The starting design was a 94-residue helical minibinder, modelled with its first, third and fourth helices lying against the ribosomal silencing factor RsfS from Bacillota. All structures and outcomes described here were computed predictions rather than measurements.

Target sequence: MLTPREIADTAVKTLDAKQAKDIKLLHTTDLTVLADYFIICTATSSTHVKTLTDEVDKALSELGEPPLRREGYRGGGWILLDFGCVIVHIFQQDMREFYNLEHLWSDAEEISLSALPGPTA

Starting design: SSIPYRMYEALVAKIAKKFGVSPEELEEVIEEIAEEVLEELEEDLEDEEFLDMAKFYAAVFIEILMMRYGGSPKENKEKAKKRLKKIIKRIKKQ

Computed backbone of the complex, before any changes:
Amino acid sequence: MLTPREIADTAVKTLDAKQAKDIKLLHTTDLTVLADYFIICTATSSTHVKTLTDEVDKALSELGEPPLRREGYRGGGWILLDFGCVIVHIFQQDMREFYNLEHLWSDAEEISLSALPGPTA
Amino acid sequence: SSIPYRMYEALVAKIAKKFGVSPEELEEVIEEIAEEVLEELEEDLEDEEFLDMAKFYAAVFIEILMMRYGGSPKENKEKAKKRLKKIIKRIKKQ
């Protein structure tokens, strides 16, 4: 069973490997009861949104941590993957800018992607 | 239902449990915040998706304010309205 941080790290690595843009990893444990981590990224098309979603789902499912739910928004410009302690938001750019979720928790620590454990794999 | 609405529902339930407040009272205050801000900014209250977004953002701000300053949802209403106005104005500039 993975820790919340290990789930988040796996999701970020998968998104990066599949060319997601502008990946943000926010540590929110002390700011909201919704999750310990939020991950926000940009896809370049609705097809890319689906690919990123499927690859993150697959990577974590293979590690025994399938998402609790997958939710899509009309038009395919936004998908949410809910792992309980980690919530992953995959947006097309216009939807990301419109909803501006990262501003809601502007006080959250943004975890540097260069500091992620496990680059030895 | 919309992603903002589902996040709103989840957050309200968790806030109510965390702070020991009535879910119904919490929902009433959040709805007041969202509706009053949208009216003050001349936004369409019948735009269900925008209202759902405003409710979710208001719930986020209420949680933050109750953690920082204590007090009830009602006691934090005006501070939450101020924060919601700022973010909605920012979104409308886009």

On binder helix 1, Ile3, Pro4 and Met7 covered the target's strand residues around Trp78 and Leu80, and Arg6 formed a salt bridge with target Glu71. Helix 3 laid Phe56, Tyr57, Val60 and Phe61 against the target's helical Leu104, while its Glu63 reached the target loop at Thr32 and Val33. Helix 4 met target Phe98, His103 and Leu104.

Step 1 made the change S2A in the binder's N-terminal loop, where Ser2 rested against target Tyr73. For binding to the target, S2A was predicted to be about neutral. Ala2 kept no lasting contact, and binder Phe56 lost touch with target Leu104, suggesting that neither contact contributed much. The starting design remained the running best.

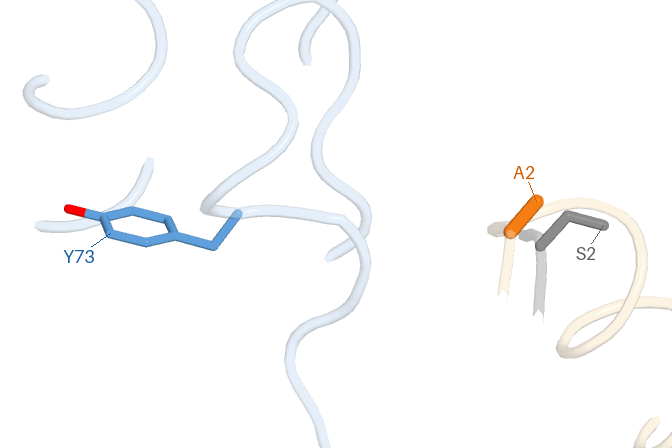
S2A beside target Tyr73, with the old side chain in gray, the new one in orange and the target in blue. Each close-up shows one of several predicted models, with close polar atoms joined by dashes; the description keeps to bonds found in a majority of the models.

Step 2 tested M7Y/E31D/Q94V. Binder Met7 lay on target Leu80 and His89, Glu31 in helix 2 had no regular partner, and the terminal Gln94 hydrogen-bonded to the backbone of target Glu97. With these swapped in, the design ended up a weaker binder in the prediction. It could not be placed reliably on the target. Crowding by tyrosine and loss of the glutamine hydrogen bond were both possible causes.

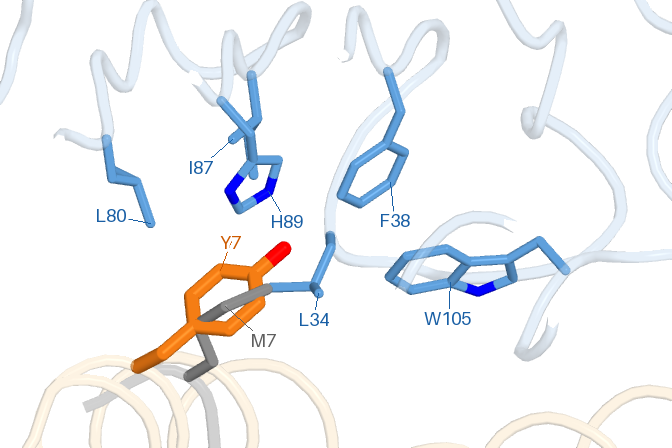
M7Y among target residues including Leu34, Leu80 and His89.

Step 3 applied F61L/E63A to helix 3. Phe61 touched target Leu104, and Glu63 hydrogen-bonded to target Thr32 and the backbone of Val33. With F61L/E63A, the modelled complex seemed far more loosely bound. No dependable arrangement emerged. An alanine side chain cannot form those hydrogen bonds and leucine lacks the broad face of a ring, so either change may have contributed.

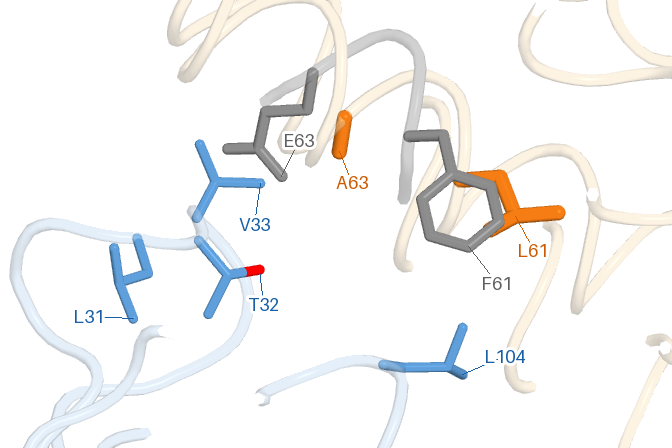
E63A and F61L with target Leu31, Thr32, Val33 and Leu104.

Step 4 introduced E49I/Y57L in the same helix. Glu49 hydrogen-bonded to target Tyr73, while Tyr57 bonded to the backbone of target Tyr99 and leaned on Leu104. Carrying E49I/Y57L, the design was expected to be a weaker binder than the running best. Its position on the target was uncertain. Both replacements removed hydrogen-bonding groups, which plausibly accounted for the decline.

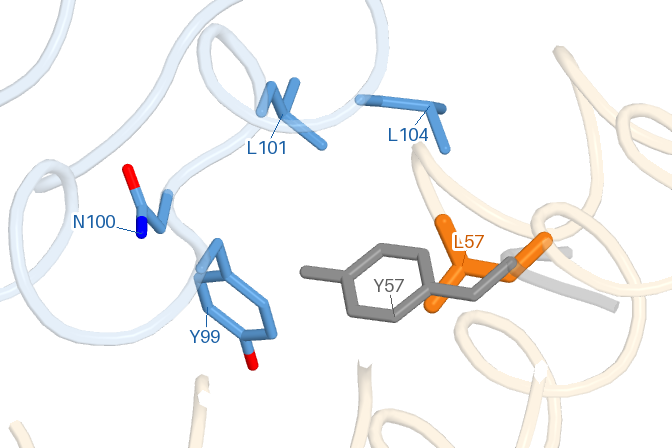
Y57L with target Tyr99, Asn100, Leu101 and Leu104.

Step 5, Y57I/Q94F, replaced two binder residues that hydrogen-bonded to the target backbone, at Tyr99 and Glu97 respectively. Under this variant, interaction with the target was computed to be disfavoured. Ile57 still touched target Leu104, and Phe94 lay against target Asp94, Glu97 and Phe98, but both hydrogen bonds were gone. The added nonpolar contact apparently did not make up for them.

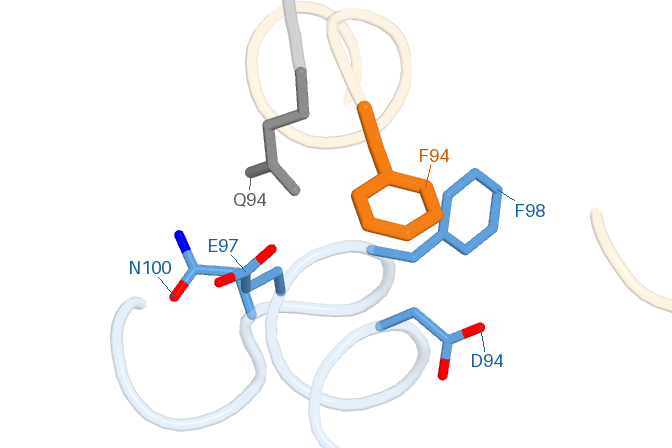
Q94F with target Asp94, Glu97, Phe98 and Asn100.

Step 6 made the single change E63L, at the binder glutamate that bonded to target Thr32 and Val33. With E63L, predicted affinity for the target decreased sharply. The binder found no well-defined position. Leucine offers comparable bulk but no polar group, so this isolated change suggested that the target loop needed a hydrogen-bonding partner here.

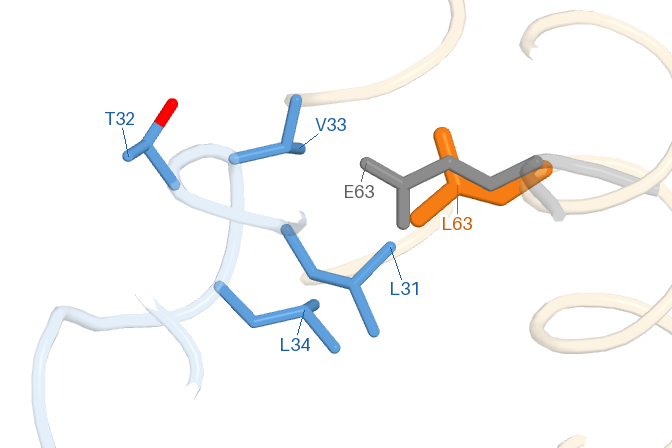
E63L beside the target loop from Leu31 to Leu34.

Step 7 combined P4V/F56L. Binder Pro4 sat against target Trp78 and Tyr99, and Phe56 spanned target Leu34, Leu104 and Trp105. For binding to the target, P4V/F56L was predicted to be detrimental. The model was too uncertain to show new contacts. Proline often stacks well on aromatic rings, and leucine reaches less far than phenylalanine, so packing may have suffered at either site.

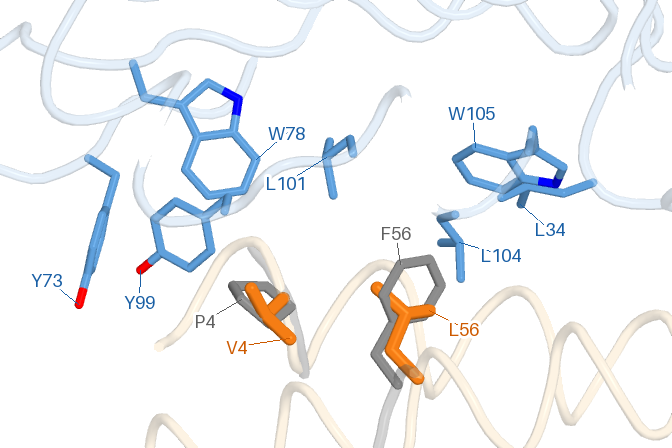
P4V and F56L with target residues including Leu34, Trp78, Tyr99 and Trp105.

Step 8 tried P4L/V60I/E63R. Pro4 touched target Trp78 and Tyr99, Val60 touched target Leu104 and Trp105, and Glu63 held the target loop at Thr32 and Val33. Once these were swapped in, the design ended up a far weaker predicted binder. No reliable placement was found. A long, positive arginine probably suited the loop poorly, although added bulk at the other two positions could also have mattered.

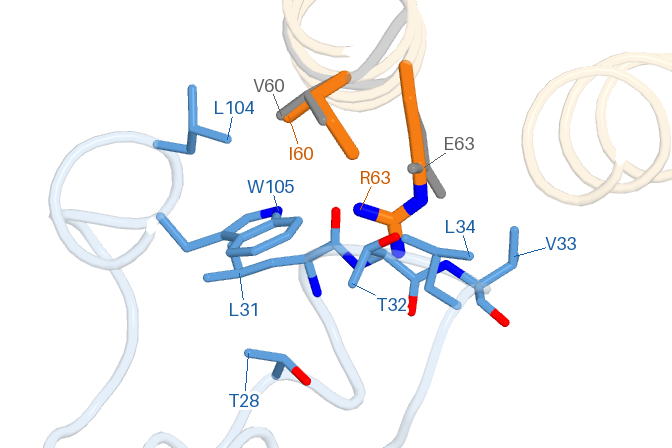
E63R and V60I, laid onto the earlier design's pose, with target residues including Thr32, Val33, Leu104 and Trp105.

Step 9 paired E63N/I87L. Glu63 bonded to target Thr32 and Val33, and Ile87 in helix 4 rested on target His103 and Leu104. With E63N/I87L, the modelled complex seemed more tightly bound, and this became the running best. Asn63 kept both hydrogen bonds, and Leu87 kept the same partners. Binder Lys14 gained a hydrogen bond to the backbone of target Leu34, and Ile64 met target Leu31, although Ile3 left target Leu80 and Phe56 left target Trp105. A shorter, neutral amide may have let the loop settle closer, but its effect was not separated from that of I87L.

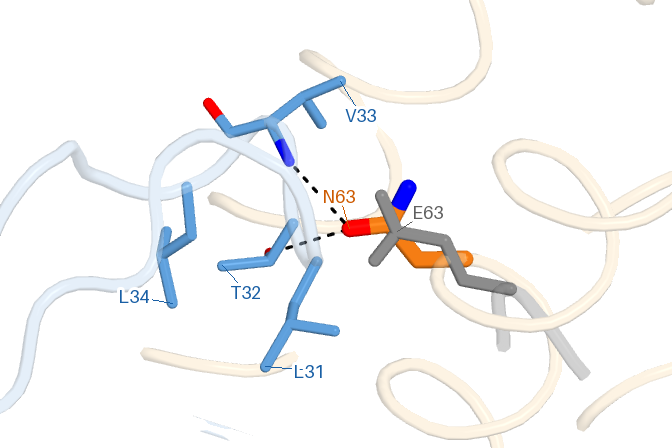
E63N with target Leu31, Thr32, Val33 and Leu34.

Step 10 added L11M/I64F to that design. Leu11 in helix 1 touched target Leu34, and Ile64 in helix 3 touched target Leu31 and Trp105. Carrying L11M/I64F, the design was predicted to bind far more weakly than the running best. Its contacts could not be assigned with confidence. The longer methionine or the larger phenylalanine may have overfilled the space beside the target loop.

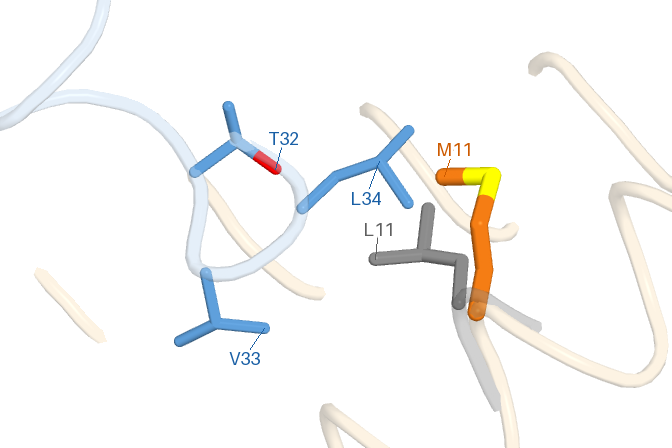
L11M, laid onto the earlier design's pose, with target Thr32, Val33 and Leu34.

Step 11 made the single change F61Y, adding a hydroxyl to the helix 3 ring that lay on target Leu104. Under the F61Y variant, interaction with the target was computed to be strongly favoured, and the change was carried forward. Tyr61 remained on target Leu104, and binder Tyr57 gained contact with target Leu101. No hydrogen bond from the new hydroxyl to the target appeared. A subtle improvement in packing was possible, but the contacts did not explain the size of the gain.

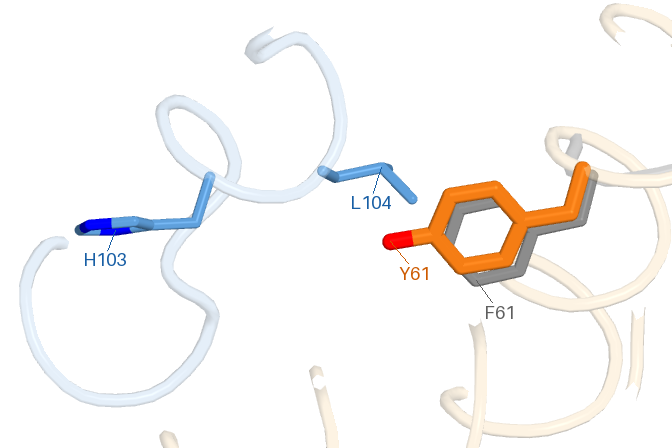
F61Y with target His103 and Leu104.

Step 12 tested I3M/K14G/Y61I. Ile3 lay among target Glu71, Gly72, Tyr73, Trp78 and Leu80; Lys14 touched target Val33 and bonded to the Leu34 backbone; and Tyr61 covered target Leu104. With these changes, affinity for the target was expected to decrease greatly. The binder shifted, leaving Met3 and Ile61 without stable partners and Gly14 only grazing target Leu104 and Trp105. Helix 3 also lost contacts with target Tyr73, Phe98 and Leu34. Altering three separate anchoring points probably dislodged the binder.

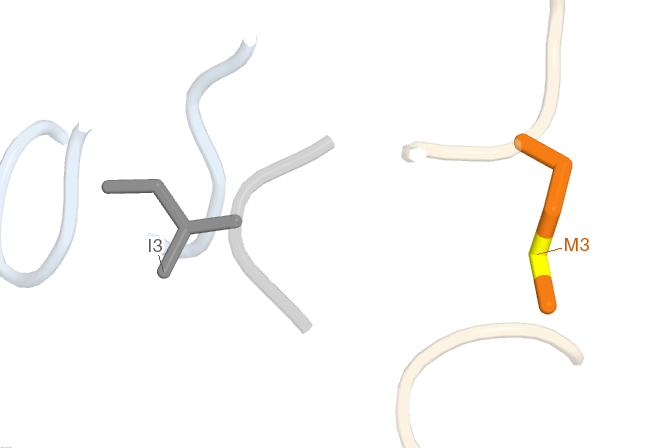
I3M, with the old binder laid onto the new pose and no target residue near enough to be drawn.

Step 13 introduced N63H/M67F in helix 3. Asn63 bonded to target Thr32 and Val33, and Met67 lay on target Asp30 and Leu31. For binding to the target, N63H/M67F was predicted to be highly detrimental. No trustworthy complex resulted. Histidine can form hydrogen bonds, so the difficulty may have been fitting one or both rigid rings against the loop.

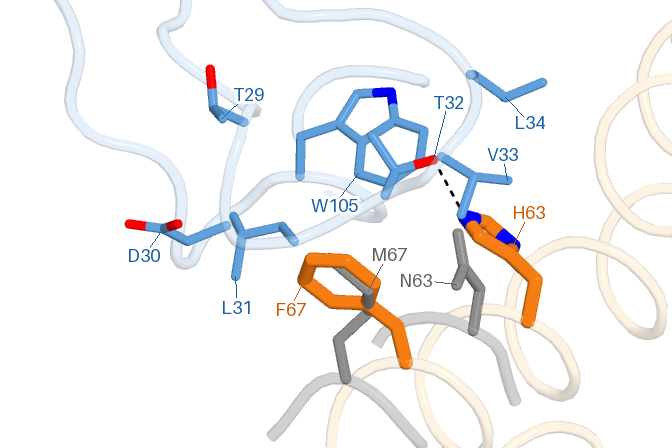
N63H and M67F with the target loop from Thr29 to Leu34 and target Trp105.

Step 14 applied F50Y/F56Y/R90I. In helix 3, Phe50 touched target Phe98 and Phe56 touched target Leu34; in helix 4, Arg90 lay against target His103 and hydrogen-bonded to it. With these swapped in, the design ended up a stronger predicted binder and became the running best. All three new residues kept their packing partners, though the bond to His103 was lost. Binder Glu49 moved its hydrogen bond from target Tyr73 to Tyr99 and gained contact with Phe98, while binder Met7 left target His89. Closer engagement of the target helix may have helped, but no single change could be credited.

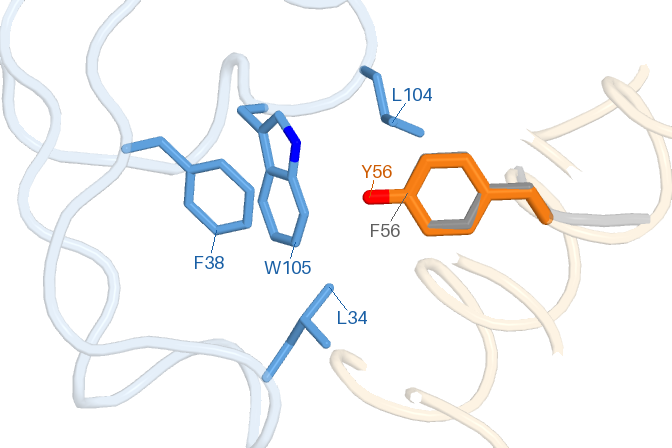
F56Y with target Leu34, Phe38, Leu104 and Trp105.

Step 15 tried M7F/Y61N/R68Y. Met7 now touched target Leu34 and Leu80, Tyr61 covered target Leu104, and Arg68 in helix 3 formed a salt bridge with target Asp107. With M7F/Y61N/R68Y, the modelled complex seemed much more loosely bound. The binder's placement was unresolved. A bulky ring at position 7, a missing ring at 61 and the loss of charge at 68 were all plausible causes.

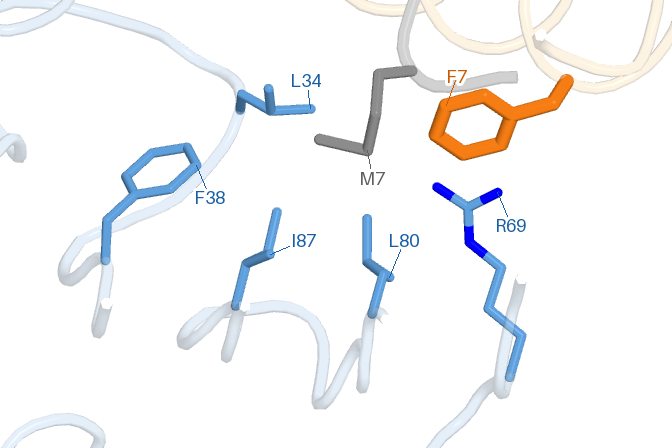
M7F, laid onto the earlier design's pose, with target residues including Leu34, Phe38 and Leu80.

Step 16 combined I3F/M7Y in helix 1. Ile3 touched target Glu71, Gly72, Trp78 and Leu80, and Met7 touched target Leu34 and Leu80. Carrying I3F/M7Y, the design was expected to be a far weaker binder than the running best. Phe3 lay on target Trp78 and Tyr99, giving up the other partners, while Tyr7 kept the methionine's partners and added target Ile87. Binder Pro4 lost target Tyr99, Tyr56 lost target Leu34, and Gln94 lost a hydrogen bond to target Asn100. The larger rings seemed to disturb the wider fit, despite a new salt bridge from binder Glu49 to target Arg74.

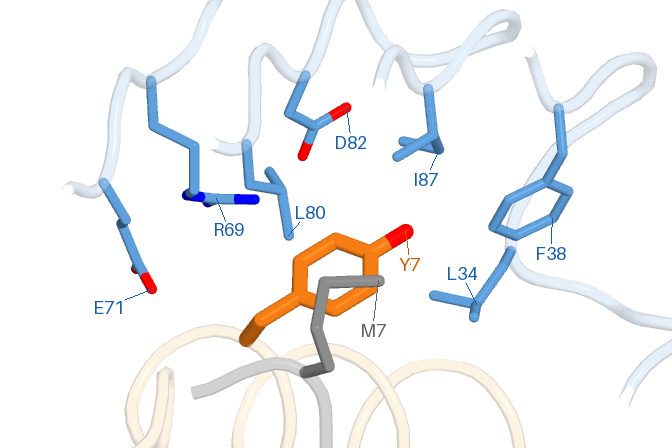
M7Y with target residues including Leu34, Leu80 and Ile87.

Step 17 tested I3L/Y61R/L87M. Ile3 lay on the target patch around Trp78 and Leu80, Tyr61 on target Leu104, and Leu87 on target His103 and Leu104. Under this variant, interaction with the target was computed to be strongly disfavoured. Leu3 gained target Tyr73 but lost Gly72 and Leu80, Arg61 traded target Leu104 for a salt bridge with Asp107, and Met87 kept the same partners. Binder Met7 and Tyr56 both lost target Leu34, and Tyr57 lost target Leu101. The new charge pair apparently could not replace the hydrophobic packing.

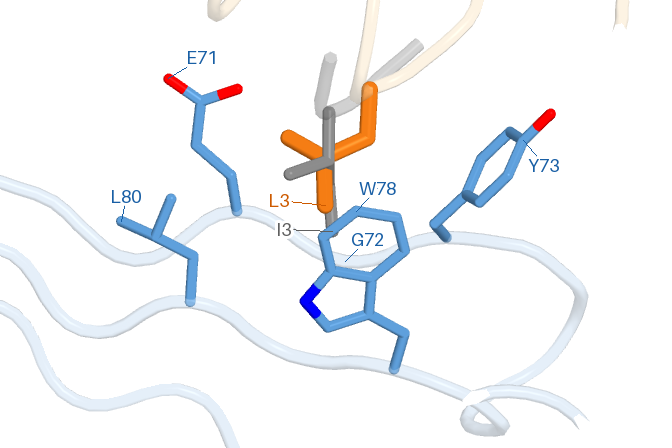
I3L with target Glu71, Gly72, Tyr73, Trp78 and Leu80.

The best design overall was that of step 14, which carried F50Y/F56Y/F61Y/E63N/I87L/R90I. It was predicted to bind far better than the starting design, and its interface was modelled with confidence.

Final design: SSIPYRMYEALVAKIAKKFGVSPEELEEVIEEIAEEVLEELEEDLEDEEYLDMAKYYAAVYINILMMRYGGSPKENKEKAKKRLKKLIKIIKKQ

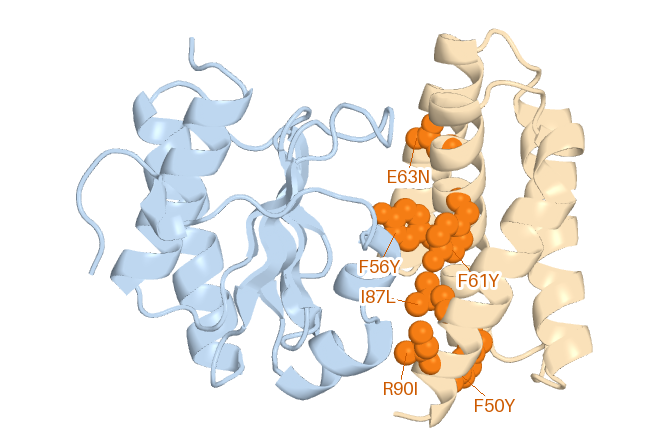
The whole final complex, with the target in pale blue, the binder in pale orange and the side chains that differ from the start as orange spheres.

The predictions favoured a binder that hydrogen-bonded to the target loop at Thr32 and Val33 while covering the hydrophobic surfaces around target Leu34, Leu80 and Leu104. The clearest evidence, from single changes, concerned binder positions 63 and 61. Position 63 needed a hydrogen-bonding side chain that fitted the loop: glutamate served and asparagine belonged to an improved design, whereas leucine alone, and alanine, arginine or histidine in combinations, fared far worse. Position 61 was best served by an aromatic ring on target Leu104, with tyrosine well ahead of phenylalanine.

The other preferences were less certain because the changes came in groups. The predictions favoured keeping binder Ile3, Pro4 and Met7 on the target strands, Tyr57 for its bond to the target backbone, and an aromatic residue at 56 against target Leu34. Tyrosines at binder positions 50 and 56, leucine at 87 and isoleucine at 90 were compatible with better predicted binding, and alanine served as well as serine at position 2. The variants to avoid put aromatic rings at position 7, crowded the target loop from positions 63, 64 or 67, or gave up hydrogen bonds to the target backbone for nonpolar contact.